The target is a YqcC-like domain-containing protein from Gammaproteobacteria: MPADIPGLLTDIEQALKALGWWQDAPPSPEALASTQPFCVDTLSLPQWLQFVLLPRLRALVAAGSPLPTRIAVYPMAVESFRGMKEDTQALAEAIAQLDEALSGQRVVRDA

The starting design is a 68-residue minibinder: SPGIRYFLSGYYFRTGKEPEEVSEEEIREQLRQLQETLADADERGLSEEQRRPIAALIREIEEYLASQ

Here is the predicted structure of the unmutated complex.
Amino acid sequence: MPADIPGLLTDIEQALKALGWWQDAPPSPEALASTQPFCVDTLSLPQWLQFVLLPRLRALVAAGSPLPTRIAVYPMAVESFRGMKEDTQALAEAIAQLDEALSGQRVVRDA
Amino acid sequence: SPGIRYFLSGYYFRTGKEPEEVSEEEIREQLRQLQETLADADERGLSEEQRRPIAALIREIEEYLASQ
Repeated sequence: MPADIPGLLTDIEQALKALGWWQDAPPSPEALASTQPFCVDTLSLPQWLQFVLLPRLRALVAAGSPLPTRIAVYPMAVESFRGMKEDTQALAEAIAQLDEALSGQRVVRDA
Repeated sequence: SPGIRYFLSGYYFRTGKEPEEVSEEEIREQLRQLQETLADADERGLSEEQRRPIAALIREIEEYLASQ
């Protein structure tokens, strides 16, 4: 059965908002032009989710284009959120579910 | 561990390339850039929260290349 990709993307958006990590102003064009994976040198993971991942996947869905099938964003979430004071479990879970839906592979959650 | 897919996921959103389209030369160039970013982390003002994911990416790429 096809997964509900638009619903999973909404879950990520809502989790970002619940954490207070959804921002109105985008990062600078220079930050968004990073050539490194996840824009890891210029963006936080919450920014990358809001301004890169969500728009890209939503555009593919809207166009009826093939979605990527080799996605593993959850490990980045684990590393990025380690030690944070905020309760990031809902966001990390939504990311893991997106990885599973896109890849068709079970994602082992970090304890 | 997710292995090289971790790196390639972040790379896909920049380039549109599926893993099969990414050359080893590109992977090595990205490794070099990540290593330089981490080496320059103090000058760039990177926090521990920013450094940790960079180090993880480097580790995964190095493990992948060692297995080739």

The binder's first helix lies against a largely hydrophobic part of the target that includes Phe38, Trp48, Leu53, Leu57 and Ile71. Its second helix follows the target loop from Thr35 to Asp41, and its third meets target Val40, Met76 and Glu79. All structures and outcomes here come from computation, with no affinity measured in the laboratory. Each candidate is made from the current lead, initially the starting design, and compared with it.

Q: What does S9M, in the binder's first helix, do?

A: S9M lowers predicted affinity. Binder Ser9 hydrogen-bonds to the backbone of target Arg70 and Ala72 and rests against Ile71, whereas methionine only grazes target Phe38. The likely cost is giving up the hydroxyl's bonds with little packing in return, and Ser9 stays.

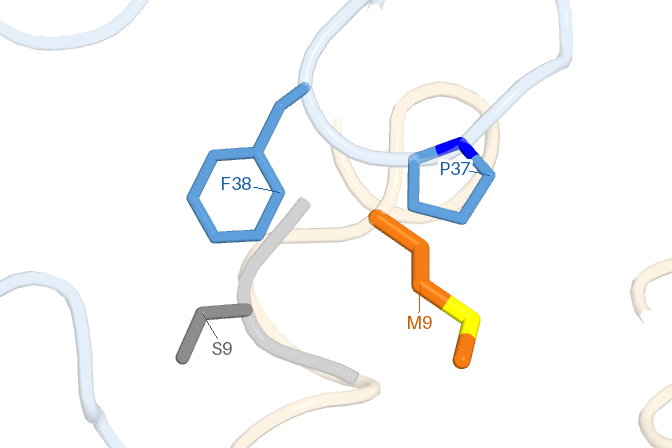
S9M is shown near target Pro37 and Phe38, with the old binder laid onto the new pose, the old side chain gray, the new one orange and target residues blue. In every panel, a dashed line is a polar contact in that particular model; the description keeps to bonds found in a majority of the models.

Q: How does A56F, in the third helix, fare?

A: Predicted affinity is higher with A56F, and this candidate becomes the current lead. Alanine touches only target Glu79, while phenylalanine also reaches Met76, whose flexible, sulfur-containing side chain suits an aromatic partner. That added packing plausibly explains the gain. Elsewhere, binder Glu18 gains a hydrogen bond to the backbone of target Thr69, and binder Gln33 meets target Gln36.

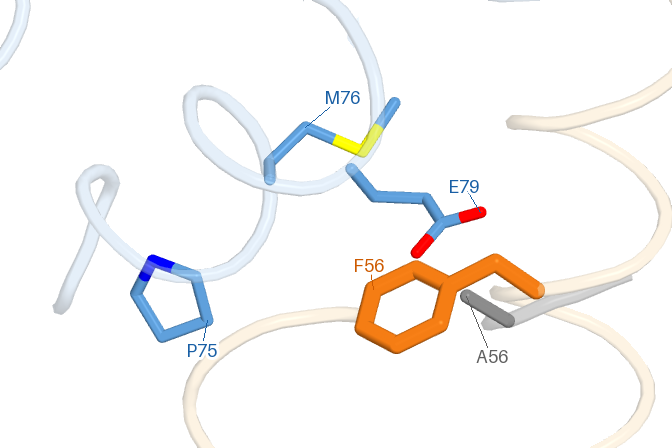
A56F is shown with target Pro75, Met76 and Glu79.

Q: What follows from F56N at the same position?

A: F56N gives lower predicted affinity, so Phe56 is kept. Asparagine still touches target Glu79 but loses Met76, and binder Leu57 comes away from target Phe38, among other shifts. Together with the alanine result, this suggests that the position benefits from a nonpolar side chain large enough to reach Met76.

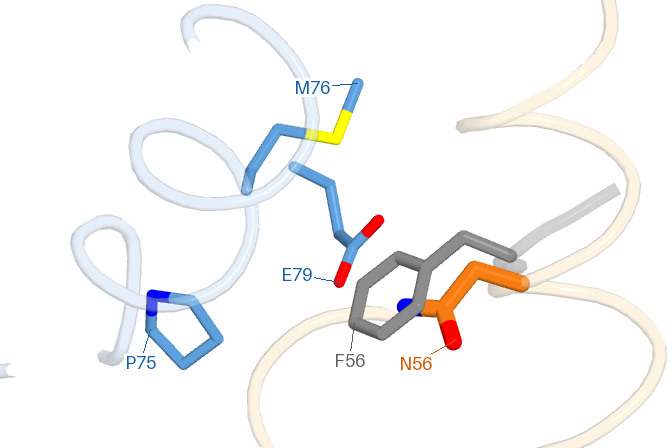
F56N is shown with target Pro75, Met76 and Glu79.

Q: What is the effect of E18K, in the loop after the first helix?

A: With E18K, predicted affinity is far lower. In the current lead, Glu18 lies against target Pro68 and Arg70 and hydrogen-bonds to the backbone of Thr69 and Arg70. Lysine makes no lasting contact. It cannot accept hydrogen bonds as a carboxylate does, and its positive charge may be repelled by Arg70.

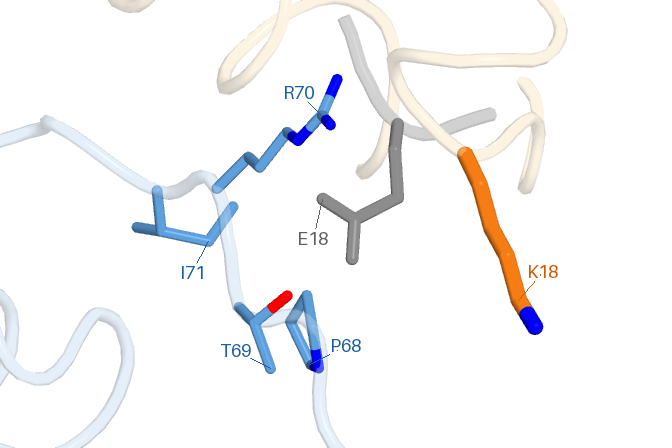
E18K appears beside target Pro68, Thr69, Arg70 and Ile71.

Q: How does Y12V, in the first helix, compare?

A: The Y12V candidate has lower predicted affinity. Binder Tyr12 rests on target Pro68 and Ile71, while valine, apparently too short to span the gap, has no stable partner. A new backbone hydrogen bond between binder Gly10 and target Phe38 does not seem to compensate, and binder Glu18 loses its bond to target Thr69.

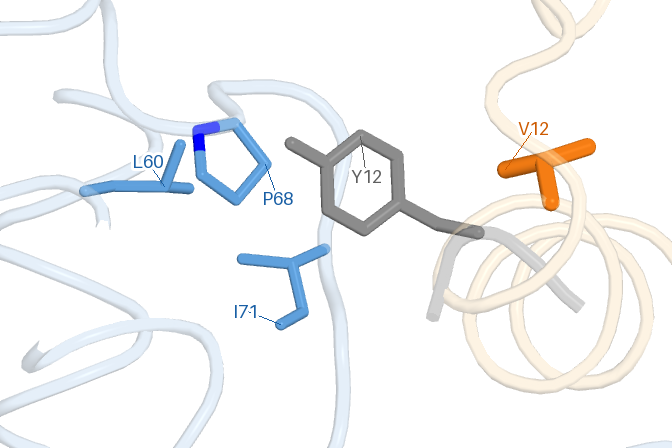
Y12V is drawn with target Leu60, Pro68 and Ile71.

Q: What happens with R14L, further along that helix?

A: R14L raises predicted affinity and joins A56F in the current lead. Arginine touches target Thr35, and leucine covers both Thr35 and Gln36. A compact nonpolar side chain may fit against this loop more closely than a long, charged one. Binder Arg5 also gains contact with target Ala72, although binder Phe13 loses target Ile71 and binder Glu18 loses its bond to target Thr69.

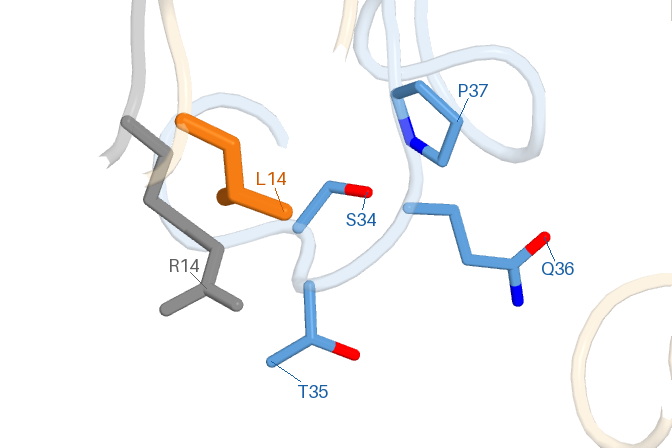
R14L is shown with target Ser34, Thr35, Gln36 and Pro37.

Q: What does P53K do in the third helix?

A: P53K leaves predicted affinity about the same and is not carried forward. Proline contacts target Met76; lysine adds Val40, Ser80 and a hydrogen bond to the Leu43 backbone. Binder Glu49 gains contacts too, but binder Leu34 and Leu57 lose target Gln36 and Val40, respectively. The gains and losses may cancel.

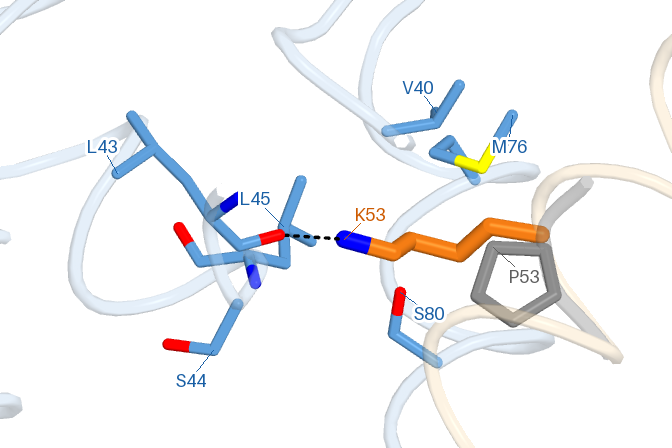
P53K appears among target Val40, Leu43, Met76 and Ser80.

Q: How does G10Y, in the first helix, turn out?

A: Predicted affinity is much lower for G10Y. Binder Gly10 only brushes target Pro37 and Phe38, whereas tyrosine lies against Thr35, Gln36 and Pro37 and hydrogen-bonds to the Thr35 backbone. However, binder Tyr12 loses target Ile71, and binder Leu14 loses target Gln36. The ring may crowd a place where the helix needs to approach closely, displacing its neighbours.

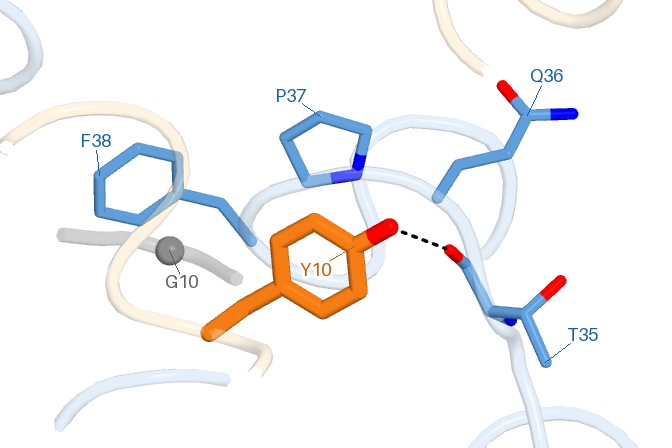
G10Y is drawn with target Thr35, Gln36, Pro37 and Phe38.

Q: What is the result of L14Y?

A: L14Y sharply lowers predicted affinity, and Leu14 remains. Tyrosine keeps the contact with target Thr35 but misses Gln36, as arginine does. Leucine's shape thus seems the best match of the three for this loop, though the small change in contacts does not fully explain so large a drop.

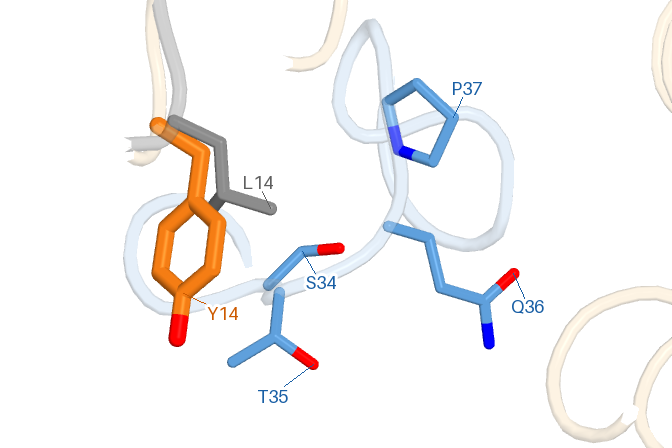
L14Y is shown with target Ser34, Thr35, Gln36 and Pro37.

Q: How does Y12W compare with the current lead?

A: Predicted affinity is essentially unchanged by Y12W, so Tyr12 stays. Tryptophan retains target Pro68 and exchanges Ile71 for Arg56 and Leu60. Either aromatic ring appears long enough to reach this patch, with no clear advantage for the larger one.

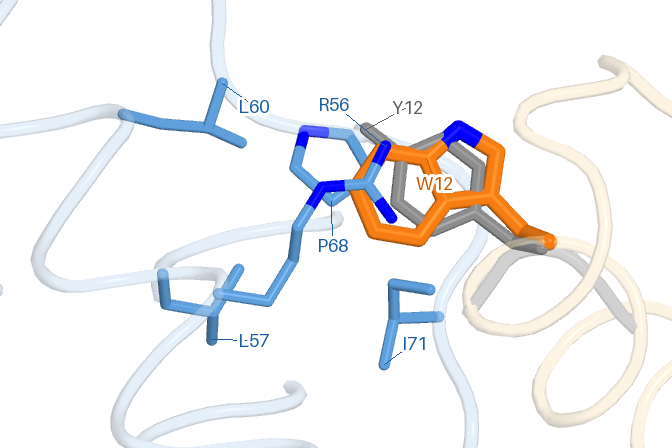
Y12W appears with target Arg56, Leu60, Pro68 and Ile71.

Q: What does Y12V do now that the current lead carries Leu14?

A: Here Y12V makes predicted affinity far lower. Valine again gives up target Pro68 and Ile71. Neighbouring binder Phe13 picks up Pro68, but loses its contact with target Val52 and its backbone hydrogen bond to target Arg56. A ring at position 12 may therefore help to seat Phe13 as well as making contacts itself.

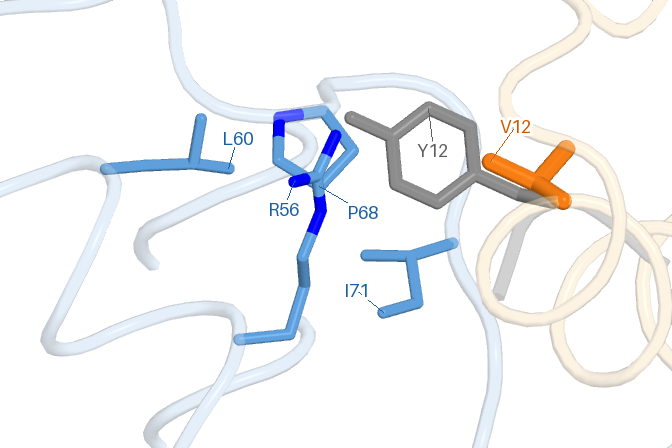
Y12V is drawn with target Arg56, Leu60, Pro68 and Ile71.

Q: What comes of L46K, in the loop before the third helix?

A: L46K makes little difference to predicted affinity and is not kept. Leucine only skims target Asp41, and lysine forms no persistent contact, despite its complementary charge. The position probably lies too near the edge of the interface to matter much.

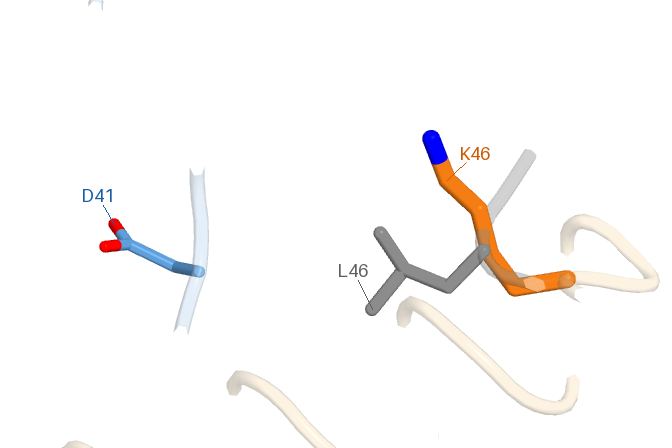
L46K is shown with target Asp41.

Q: How does E18N fare?

A: Predicted affinity holds about level with E18N, and Glu18 is retained. In this lead, glutamate is only in glancing contact with target Pro68 and Arg70, so little is lost when asparagine makes no steady contact. The contrast with E18K could reflect lysine's positive charge, the closer contacts of Glu18 in that earlier lead, or both.

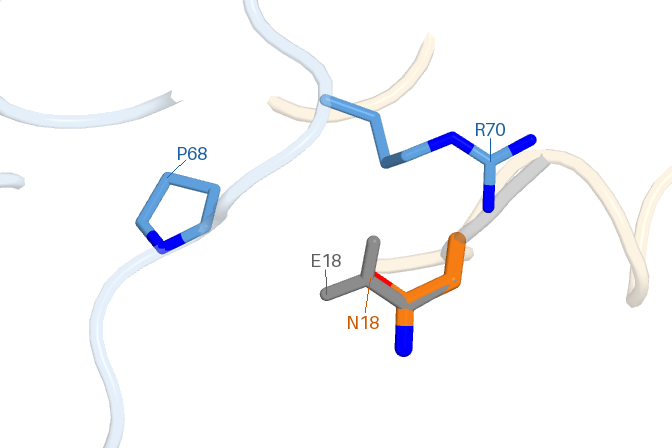
E18N appears beside target Pro68 and Arg70.

Q: What is the effect of Y6P, early in the first helix?

A: Y6P gives higher predicted affinity and enters the current lead. Tyrosine and proline both rest on target Pro75. Binder Pro2 now meets Pro75 too, while binder Tyr12 loses target Ile71. These contacts do not clearly explain the gain. Proline is often tolerated near the start of a helix, where its rigid ring might help to position the binder's N-terminus.

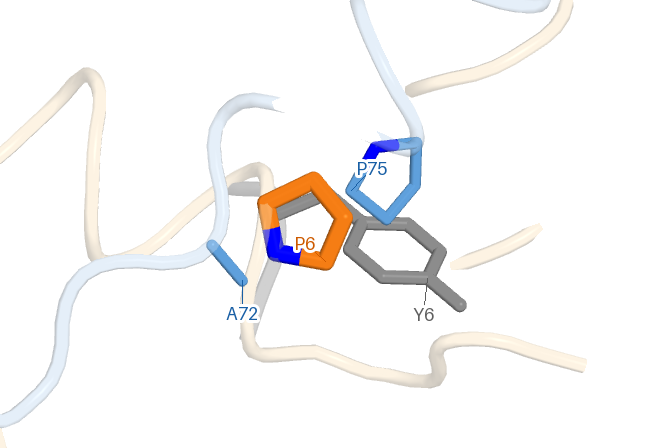
Y6P is drawn with target Ala72 and Pro75.

Q: What happens with L34I, in the second helix?

A: The L34I candidate has similar predicted affinity, and Leu34 stays. Leucine touches target Gln36, while isoleucine touches Pro37 instead. The binder's third helix gains contacts with target Ser80 and Arg82 but loses some with Phe38 and Val40, which looks like an even exchange.

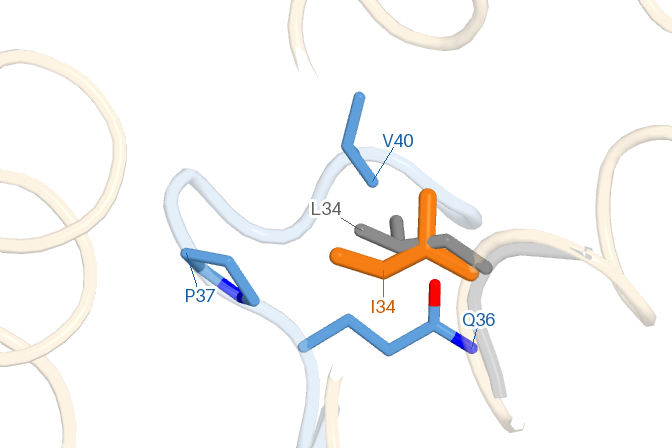
L34I is shown with target Gln36, Pro37 and Val40.

Q: What does S9F do?

A: S9F scarcely changes predicted affinity and is not adopted. Serine touches target Ile71 and hydrogen-bonds to the Ala72 backbone. Phenylalanine loses that bond but nestles among target Phe38, Leu53, Pro68, Arg70, Ile71 and Val73, while binder Leu57 loses target Phe38 and Val40. Broad packing may repay these losses, which methionine's slight contact in the starting design apparently cannot do for the lost hydrogen bonds.

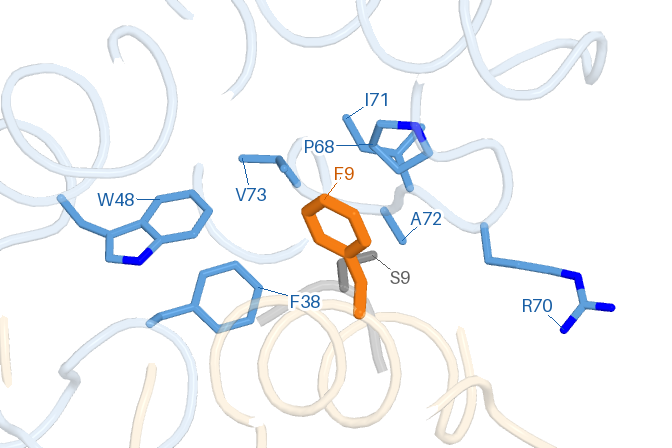
S9F appears among target Phe38, Pro68, Arg70, Ile71, Ala72 and Val73.

The best design overall carries the mutations A56F, R14L and Y6P. Its predicted affinity is far higher than that of the starting design, and its interface is modelled with confidence.

Its sequence is: SPGIRPFLSGYYFLTGKEPEEVSEEEIREQLRQLQETLADADERGLSEEQRRPIAFLIREIEEYLASQ

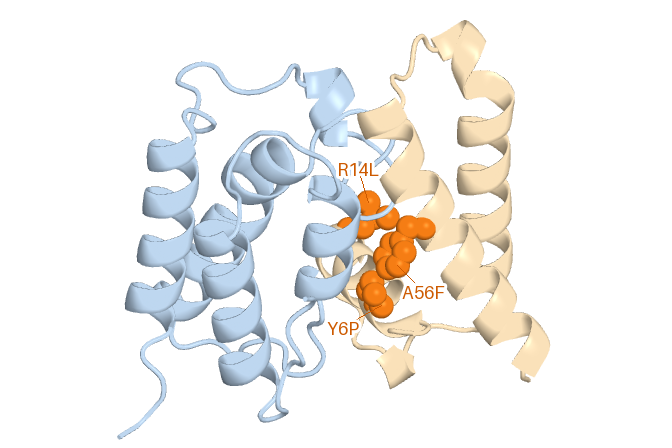
The whole final complex is shown with the target pale blue, the binder pale orange and the side chains that differ from the start as orange spheres.

Against this target, the predictions favor nonpolar side chains sized to their surroundings. At binder position 56 they favor phenylalanine, which reaches target Met76; at 14, leucine against target Thr35 and Gln36; and at 12, an aromatic ring on target Pro68. Proline is preferred to tyrosine at 6, for uncertain reasons. Position 9 accepts either a serine that bonds to the target backbone or a well-packed phenylalanine, and glycine suits position 10.

The modelled interface also rests on residues that no candidate alters. Binder Phe13 sits among target Trp48, Val52, Leu53 and Leu57, and binder Leu57 covers target Phe38, Val40 and Met76. Around them, binder Gln30, Gln33 and Thr37 hydrogen-bond to target Thr35 or Gln36, and binder Glu20, Arg44 and Arg59 form salt bridges with target Arg70, Asp41 and Glu79, respectively.

The predictions are indifferent to the mutations tried at binder positions 34, 46 and 53. They disfavor methionine at 9, tyrosine at 10 or 14, valine at 12, lysine at 18 and asparagine at 56. Overall, they favor side chains that reach the target's nonpolar patches while leaving the first helix room to lie close against it.